User: A tyrosine near the target's C-terminus marks this site on the ribonuclease P protein component from Geobacteraceae. What suits an antibody Fv here?

Target: MTSSNFPKAERLLRRPEFLQFNEGASKLHTQYFLVLLKPNEGTGTRVGFTVSKKVGNAVVRNSIKRRLREFYRQNKSLFISADINIVAKKGADVLDFHQISTELAAAFGRLRKKYA

Starting Fv: VH: EVQLQESGPSLVKPSQTLSLTCSVTGDSVTHQAWSWIRKFPGNKLEYMGYIGFKNVTRYHPSLKSRISITRDTSKNQYYLQLNSVTTEDTATYYCARNTFDYWGQGTSVTVSS VL: DIVLTQSPATLSVTPGDSVSLSCRASQSVDEYLHWYQQKSHESPRLLIKYTNYLESGIPSRFSGSGSGTDFTLSINSVETEDFGMYFCQQQFRGSVTFGGGTKLEIK

Structure prediction before any mutation:
Amino acid sequence: MTSSNFPKAERLLRRPEFLQFNEGASKLHTQYFLVLLKPNEGTGTRVGFTVSKKVGNAVVRNSIKRRLREFYRQNKSLFISADINIVAKKGADVLDFHQISTELAAAFGRLRKKYA
Amino acid sequence: EVQLQESGPSLVKPSQTLSLTCSVTGDSVTHQAWSWIRKFPGNKLEYMGYIGFKNVTRYHPSLKSRISITRDTSKNQYYLQLNSVTTEDTATYYCARNTFDYWGQGTSVTVSS
Amino acid sequence: DIVLTQSPATLSVTPGDSVSLSCRASQSVDEYLHWYQQKSHESPRLLIKYTNYLESGIPSRFSGSGSGTDFTLSINSVETEDFGMYFCQQQFRGSVTFGGGTKLEIK
């Protein structure tokens, strides 16, 4: 657990906070991920992770979420100050942490350029 | 490292517009949220507002008719405009990242005739 | 508006004393309460975020505790560089307000 490096204030936790992305979200697709962004109250980055049941069983889905949380902890400078939901698509279960990191780092590079 | 520096006039006449600039180095004005805070005589701090992702702004309700926060991404600067000032707007003005971990040194502004 | 009430307004101590500064919120702010030090003619310096997370570079003699409406900043064995103003600040659900401050001064 790395609670000092991923405090509650940086997390999307509740169902309404995830449902906001169904309308008006900025989107970026990669091969195994969908990154959704919305403006927030300006309190900094808040990040959440959605892993569909299509991706695997509960053990597999929790493993992917753990890797995504680690990606965030290591790469906070790549993130934009917004509400961000990273959605794992079917097939994401085959990726190791390095492959996830490479794909998402490229995605955030494209997002930062798009919103320059 | 992130650094912020305020600039602008130290004296403004009543009814005029106060305009301040915050110059940011070591971070992106575009991708983070940035705020203005002021400290009145007597050490009272007031959060004035911020500008964030997609230029979304939020202002203190008492100021929202008079305040504007904008940014220029090419200069990596953001700005405060406060219209129709009175002597009650005399304060030290700070710019800060809206996570409040980095602050400018502050600039003293006096409103008097 | 969420009002933050700091007490005492002034605290006079001798270096080496241990002190506690209080911040009370008019309604719950969960853990979203932060502490700042401000010395004369300087900008505020973040000490503690989210109630009890010590900011990098801040001495371990500083600590924070509390939740909801009652929060405490503790300084174990005050040093001469610790004298100055201390503010609490909340950032709950997009609201940002500051306390009135506690002045920590040499006895």

Advisor: Every structure and change in binding described here is predicted, not measured. H: and L: mark the antibody's heavy and light chains, and unprefixed residues are the target's. Numbering runs sequentially along each chain.

User: Which way does binding move with tryptophan in place of H:Ser28 and valine in place of H:Lys54?

Advisor: The serine grazes Arg112; the lysine hydrogen-bonds to Ser26 and rests on Pro39. Predicted binding falls steeply. No reliable pose emerges to show which substitution is responsible.

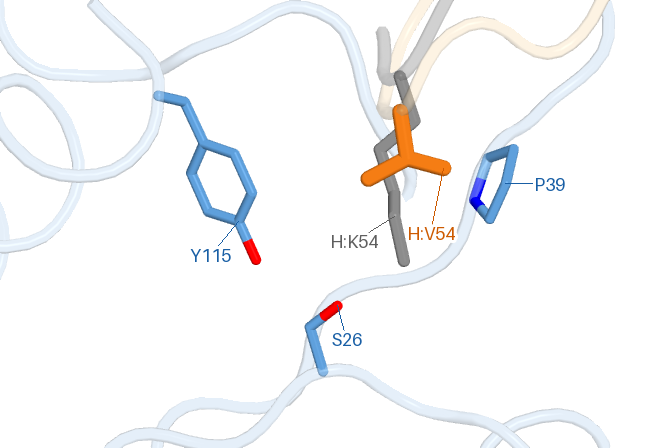
Valine (orange) in place of H:Lys54 (gray), with target residues Ser26, Pro39 and Tyr115 (blue). Here and below, any dashes link polar atoms that lie close in one sampled model; the text follows the consensus of the predictions, so the two can differ.

User: What is the effect of glutamine in place of L:Tyr50?

Advisor: The tyrosine lies against Ala9. The predicted effect is neutral. Glutamine keeps that contact and hydrogen-bonds to Ala9's backbone, apparently an even trade.

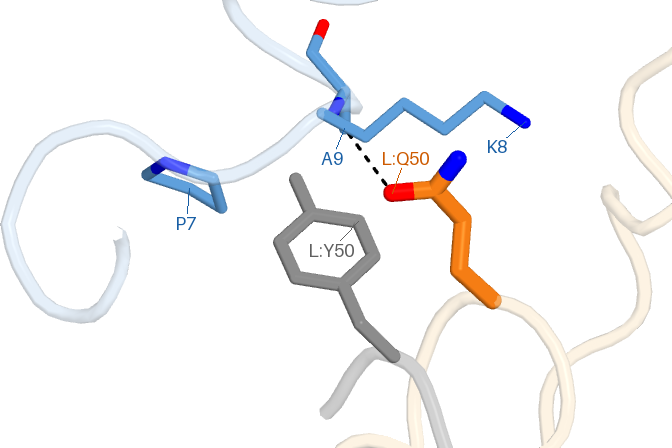
Glutamine in place of L:Tyr50, with Pro7, Lys8 and Ala9.

User: How do you rate histidine in place of H:Phe53, glutamine in place of L:Tyr32 and asparagine in place of L:Tyr53?

Advisor: H:Phe53, in CDR-H2, nestles among Leu37, Lys38, Pro39, Ile80, Ala82 and Tyr115. L:Tyr32 touches Ala9, and L:Tyr53 has no lasting contact. Very harmful, most likely, with no dependable pose predicted. That largely hydrophobic patch may disfavour polar histidine.

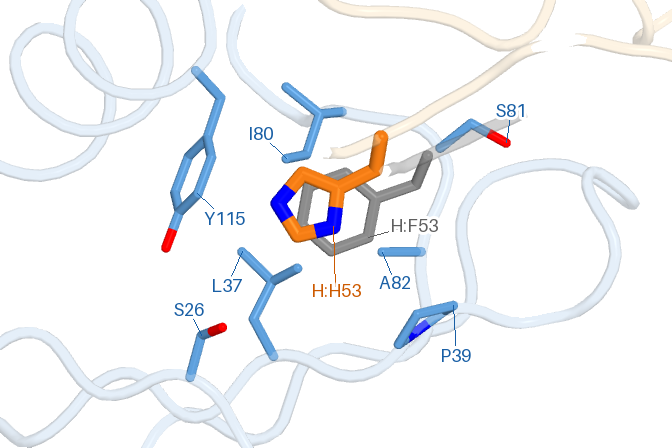
Histidine in place of H:Phe53, with Leu37, Ile80 and Tyr115.

User: Does binding shift with tryptophan in place of H:Phe53, serine in place of H:Arg58 and phenylalanine in place of L:Tyr53?

Advisor: H:Phe53 covers that patch, H:Arg58 forms a salt bridge with Glu41, and L:Tyr53 is free. Predicted binding stays about level. Tryptophan keeps the same neighbours, suggesting another large aromatic fits, while the salt bridge disappears. The start remains the running best.

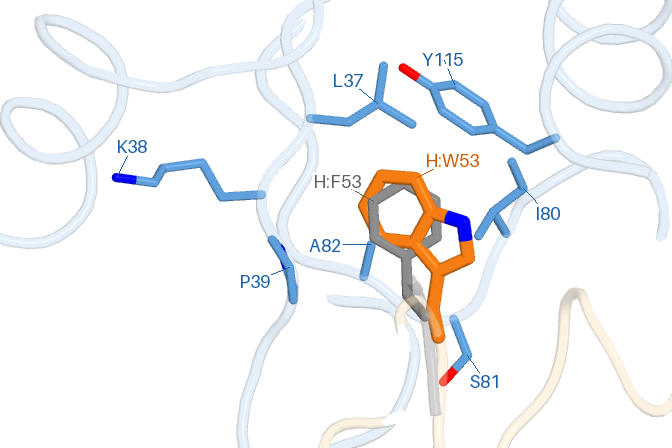
Tryptophan in place of H:Phe53, with Leu37, Pro39 and Tyr115.

User: What about glutamate in place of H:His31, histidine in place of H:Ala33 and asparagine in place of H:Tyr50?

Advisor: H:His31 touches Ile80 and hydrogen-bonds to Ser81, Arg112 and Tyr115. H:Ala33 meets Gly42, and H:Tyr50 bonds to the backbone from Asn40 to Gly42. The prediction is strongly unfavourable. Without a credible pose, the cause stays unclear.

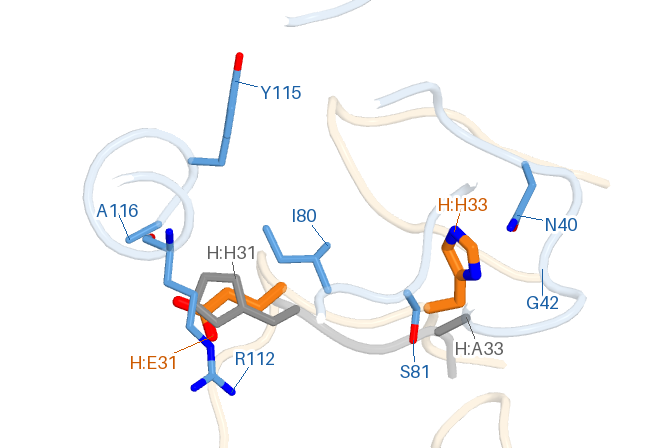
Glutamate in place of H:His31 and histidine in place of H:Ala33, with Gly42 and Arg112.

User: How would you rate arginine in place of H:Ser28, and glutamate in place of both H:Asn98 and L:Tyr53?

Advisor: H:Ser28 brushes Arg112, H:Asn98 in CDR-H3 bonds to Gly42's backbone, and L:Tyr53 lacks a partner. Severe harm is predicted, with no settled pose. H:Glu98 might repel Glu41, but this trial cannot isolate that.

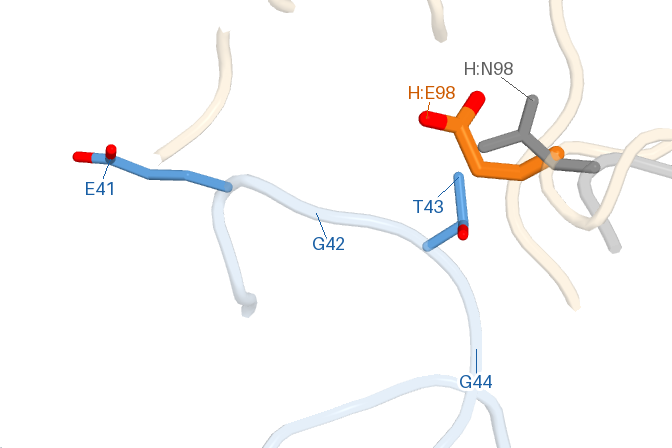
Glutamate in place of H:Asn98, with Glu41, Gly42 and Thr43.

User: Where does binding go with lysine in place of H:Phe53 and glycine in place of H:Arg58?

Advisor: These contact the hydrophobic patch and Glu41, respectively. Predicted binding drops sharply, and the pose becomes uncertain. Burying a charge in the patch is a plausible cause.

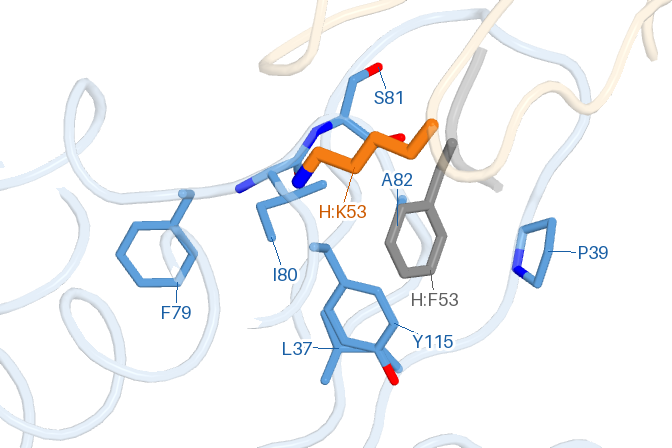
Lysine in place of H:Phe53, overlaid on the running best, with Leu37, Ile80 and Tyr115.

User: What does arginine in place of H:Gln32 do?

Advisor: This CDR-H1 glutamine only skims Phe79 and Ser81. The effect is favourable: predicted binding improves, giving a new running best. Arginine hydrogen-bonds to the backbones of Ser77 and Phe79, which seemingly outweighs the like charge of nearby Arg112.

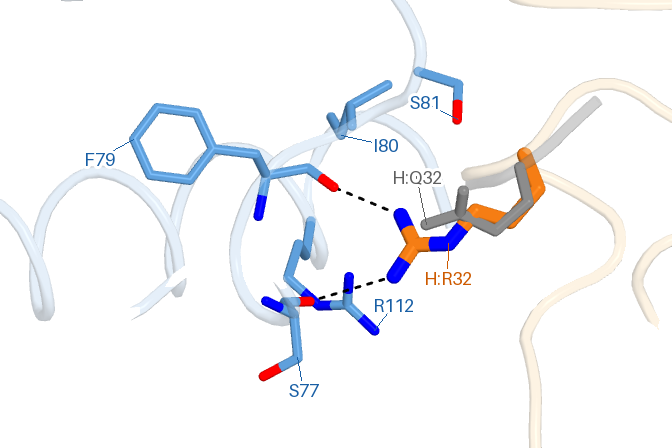
Arginine in place of H:Gln32, with Ser77, Phe79 and Arg112.

User: How do you judge histidine in place of H:Arg32, alanine in place of L:Tyr50 and serine in place of L:Arg93?

Advisor: H:Arg32 makes those backbone bonds, L:Tyr50 touches Ala9, and L:Arg93 grazes Glu41. The set is expected to be harmful. Histidine bonds to Ser81 instead, and both light-chain contacts vanish. Losing H:Arg32's reach probably contributes.

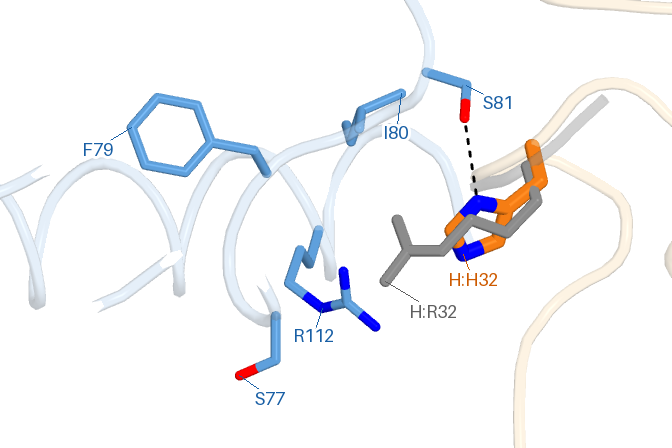
Histidine in place of H:Arg32, with Ser77, Phe79 and Ser81.

User: Which direction follows from leucine in place of both H:His31 and H:Lys54, and lysine in place of H:Arg58?

Advisor: H:His31 bonds to Ser81, Arg112 and Tyr115, H:Lys54 meets Ser26 and Pro39, and H:Arg58 currently has no stable partner. Predicted binding moves upward, and all three are kept. Both leucines lie against Tyr115, the backbone bond to Ser81 survives, and H:Lys58 forms a salt bridge with Glu41. Nonpolar packing may repay the lost hydrogen bonds, though credit cannot be divided.

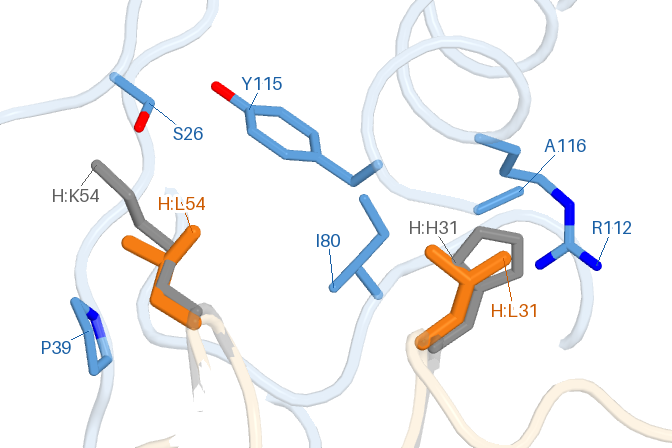
Leucine in place of H:His31 and H:Lys54, with Pro39, Ile80 and Tyr115.

User: What is the effect of threonine in place of H:Ala33 and glycine in place of H:Asn55?

Advisor: The alanine rests on Gly42; the asparagine holds nothing steadily. Predicted binding is essentially unaltered, so neither is kept. Threonine merely brushes Gly42 and Ser81, and glycine adds no contact.

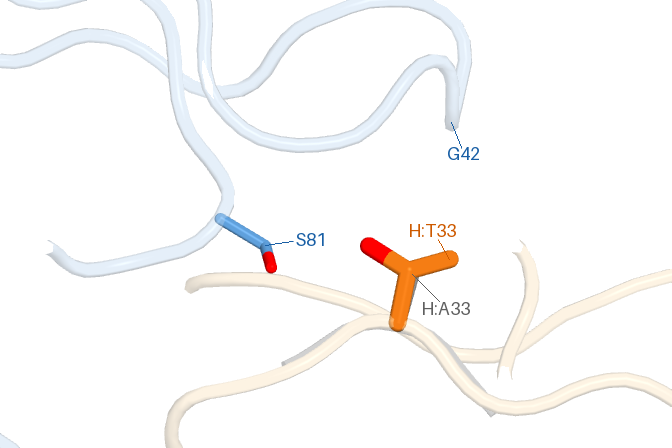
Threonine in place of H:Ala33, with Gly42 and Ser81.

User: How do you rate valine in place of H:Phe53 and leucine in place of L:Tyr53?

Advisor: H:Phe53 spans the patch, and L:Tyr53 now touches Ser4 and Pro7. Harmful, according to the prediction. Valine reaches only Ile80 and leucine scarcely meets Pro7, suggesting that hydrophobicity without size is insufficient.

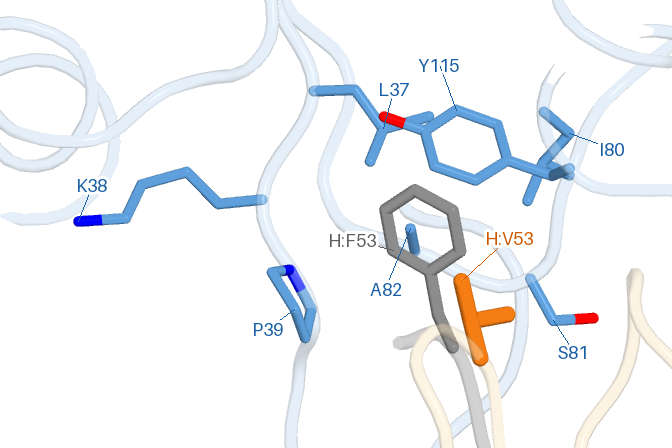
Valine in place of H:Phe53, with Leu37, Ile80 and Tyr115.

User: Does binding move with just threonine in place of H:Ala33?

Advisor: The alanine still sits against Gly42. No clear shift is predicted, and the running best stands. Threonine's glancing contacts with Gly42 and Ser81 apparently add little.

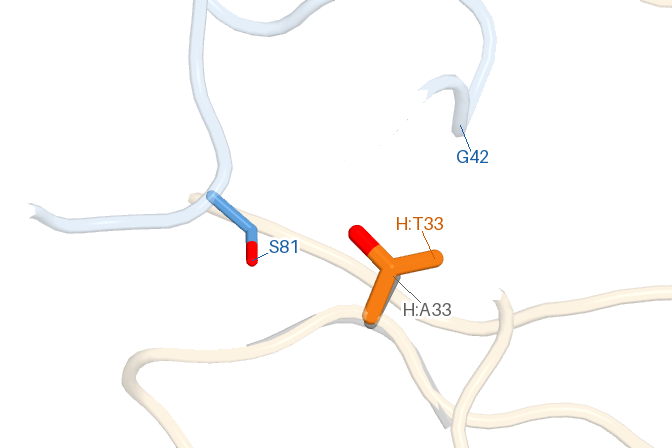
Threonine in place of H:Ala33, with Gly42 and Ser81.

User: What comes of threonine in place of H:Phe53 and phenylalanine in place of H:Leu54?

Advisor: H:Phe53 fills the patch, while H:Leu54 borders it at Pro39 and Tyr115. Unfavourable: predicted binding suffers. Threonine bonds to Ser81's backbone, and H:Phe54 gains Leu37 and Ala82. A ring next door seemingly cannot replace the original.

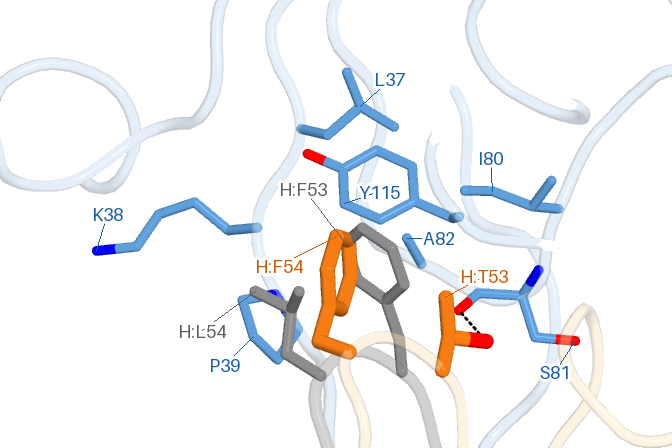
Threonine in place of H:Phe53 and phenylalanine in place of H:Leu54, with Leu37 and Tyr115.

User: How would you judge threonine in place of H:Ala33, glycine in place of H:Asn55 and leucine in place of L:Tyr32?

Advisor: H:Ala33 touches Gly42, H:Asn55 is free, and L:Tyr32 meets Ala9. A benefit is predicted, and all three carry forward. The heavy-chain pair was neutral alone, which points to the leucine, at least in this combination. It still just touches Ala9, while threonine settles on Gly42, so the contacts explain little.

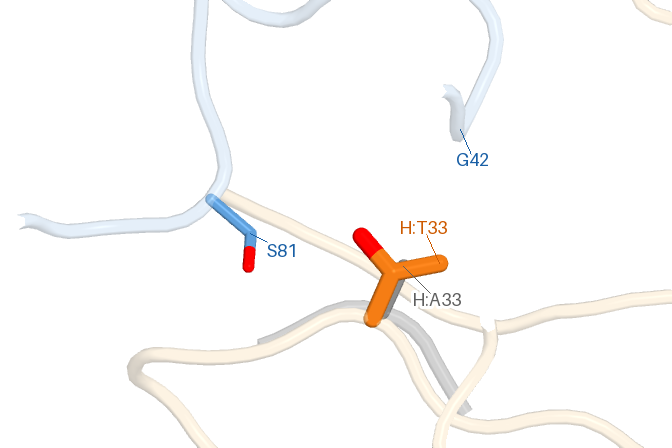
Threonine in place of H:Ala33, with Gly42 and Ser81.

User: Which way does binding go with histidine in place of H:Tyr50 and alanine in place of L:Thr51?

Advisor: The tyrosine leans on Glu41 and Gly42; the threonine has no persistent contact. Predicted binding rises, making this the running best. Histidine only skims that loop and alanine stays free, but H:Thr33 and H:Thr99 engage Thr43, and H:Asn98 switches from Gly42 to Ser81. The smaller ring perhaps lets the loop resettle.

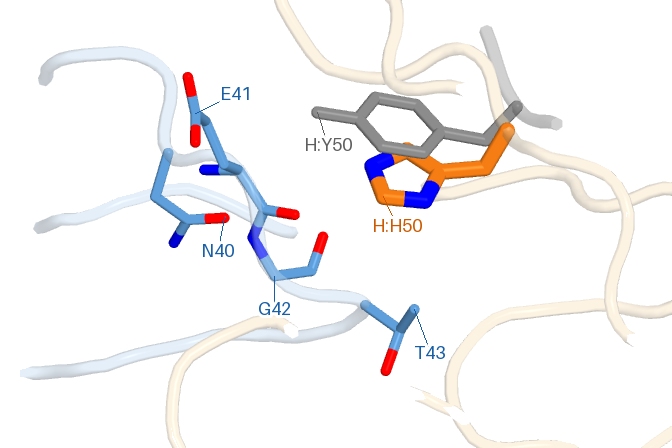
Histidine in place of H:Tyr50, with Glu41, Gly42 and Thr43.

User: What is the effect of glutamate in place of H:Arg32 and glutamine in place of L:Tyr53?

Advisor: The arginine bonds to Ser77 and Phe79; the tyrosine now rests on Asn5 and Pro7. The predicted effect is unfavourable. Both replacements make only faint contact. Although glutamate complements Arg112's charge, it cannot donate hydrogen bonds to backbone carbonyls, which may matter more.

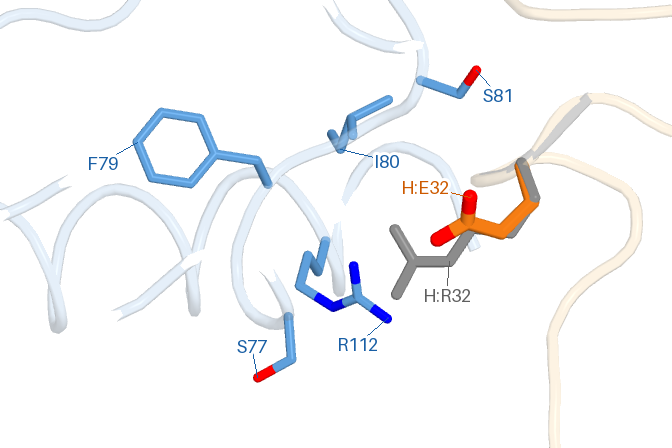
Glutamate in place of H:Arg32, with Ser77, Phe79 and Arg112.

User: Which design is best overall?

Advisor: The one carrying H:Leu31, H:Arg32, H:Thr33, H:His50, H:Leu54, H:Gly55, H:Lys58, L:Leu32 and L:Ala51. It is predicted to bind far better than the start, through a confidently modelled interface.

Its sequence: VH: EVQLQESGPSLVKPSQTLSLTCSVTGDSVTLRTWSWIRKFPGNKLEYMGHIGFLGVTKYHPSLKSRISITRDTSKNQYYLQLNSVTTEDTATYYCARNTFDYWGQGTSVTVSS VL: DIVLTQSPATLSVTPGDSVSLSCRASQSVDELLHWYQQKSHESPRLLIKYANYLESGIPSRFSGSGSGTDFTLSINSVETEDFGMYFCQQQFRGSVTFGGGTKLEIK

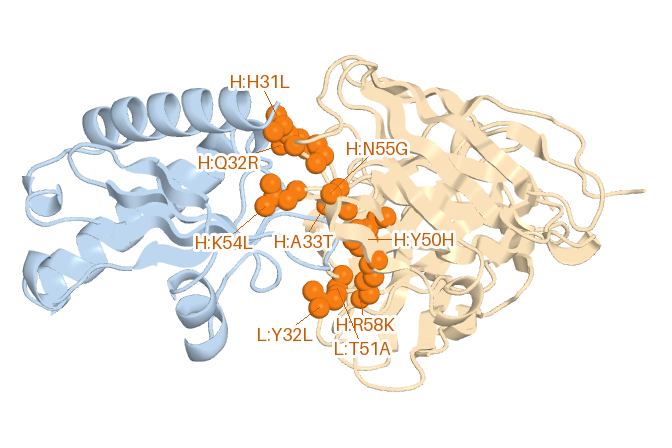
The final complex, target pale blue and binder pale orange, with substituted side chains as orange spheres.

User: What does this target want from a binder?

Advisor: The predictions favour a large aromatic at H:53, flanked by leucines at H:31 and H:54 against Tyr115, and a long hydrogen-bond donor at H:32. Compact polar residues at H:33, H:98 and H:99 suit Thr43 and Ser81, while the light chain offers leucine and tyrosines around Pro7 and Ala9. They disfavour small, polar or charged residues at H:53 and shorter replacements for H:Arg32, though those warnings come from combined substitutions.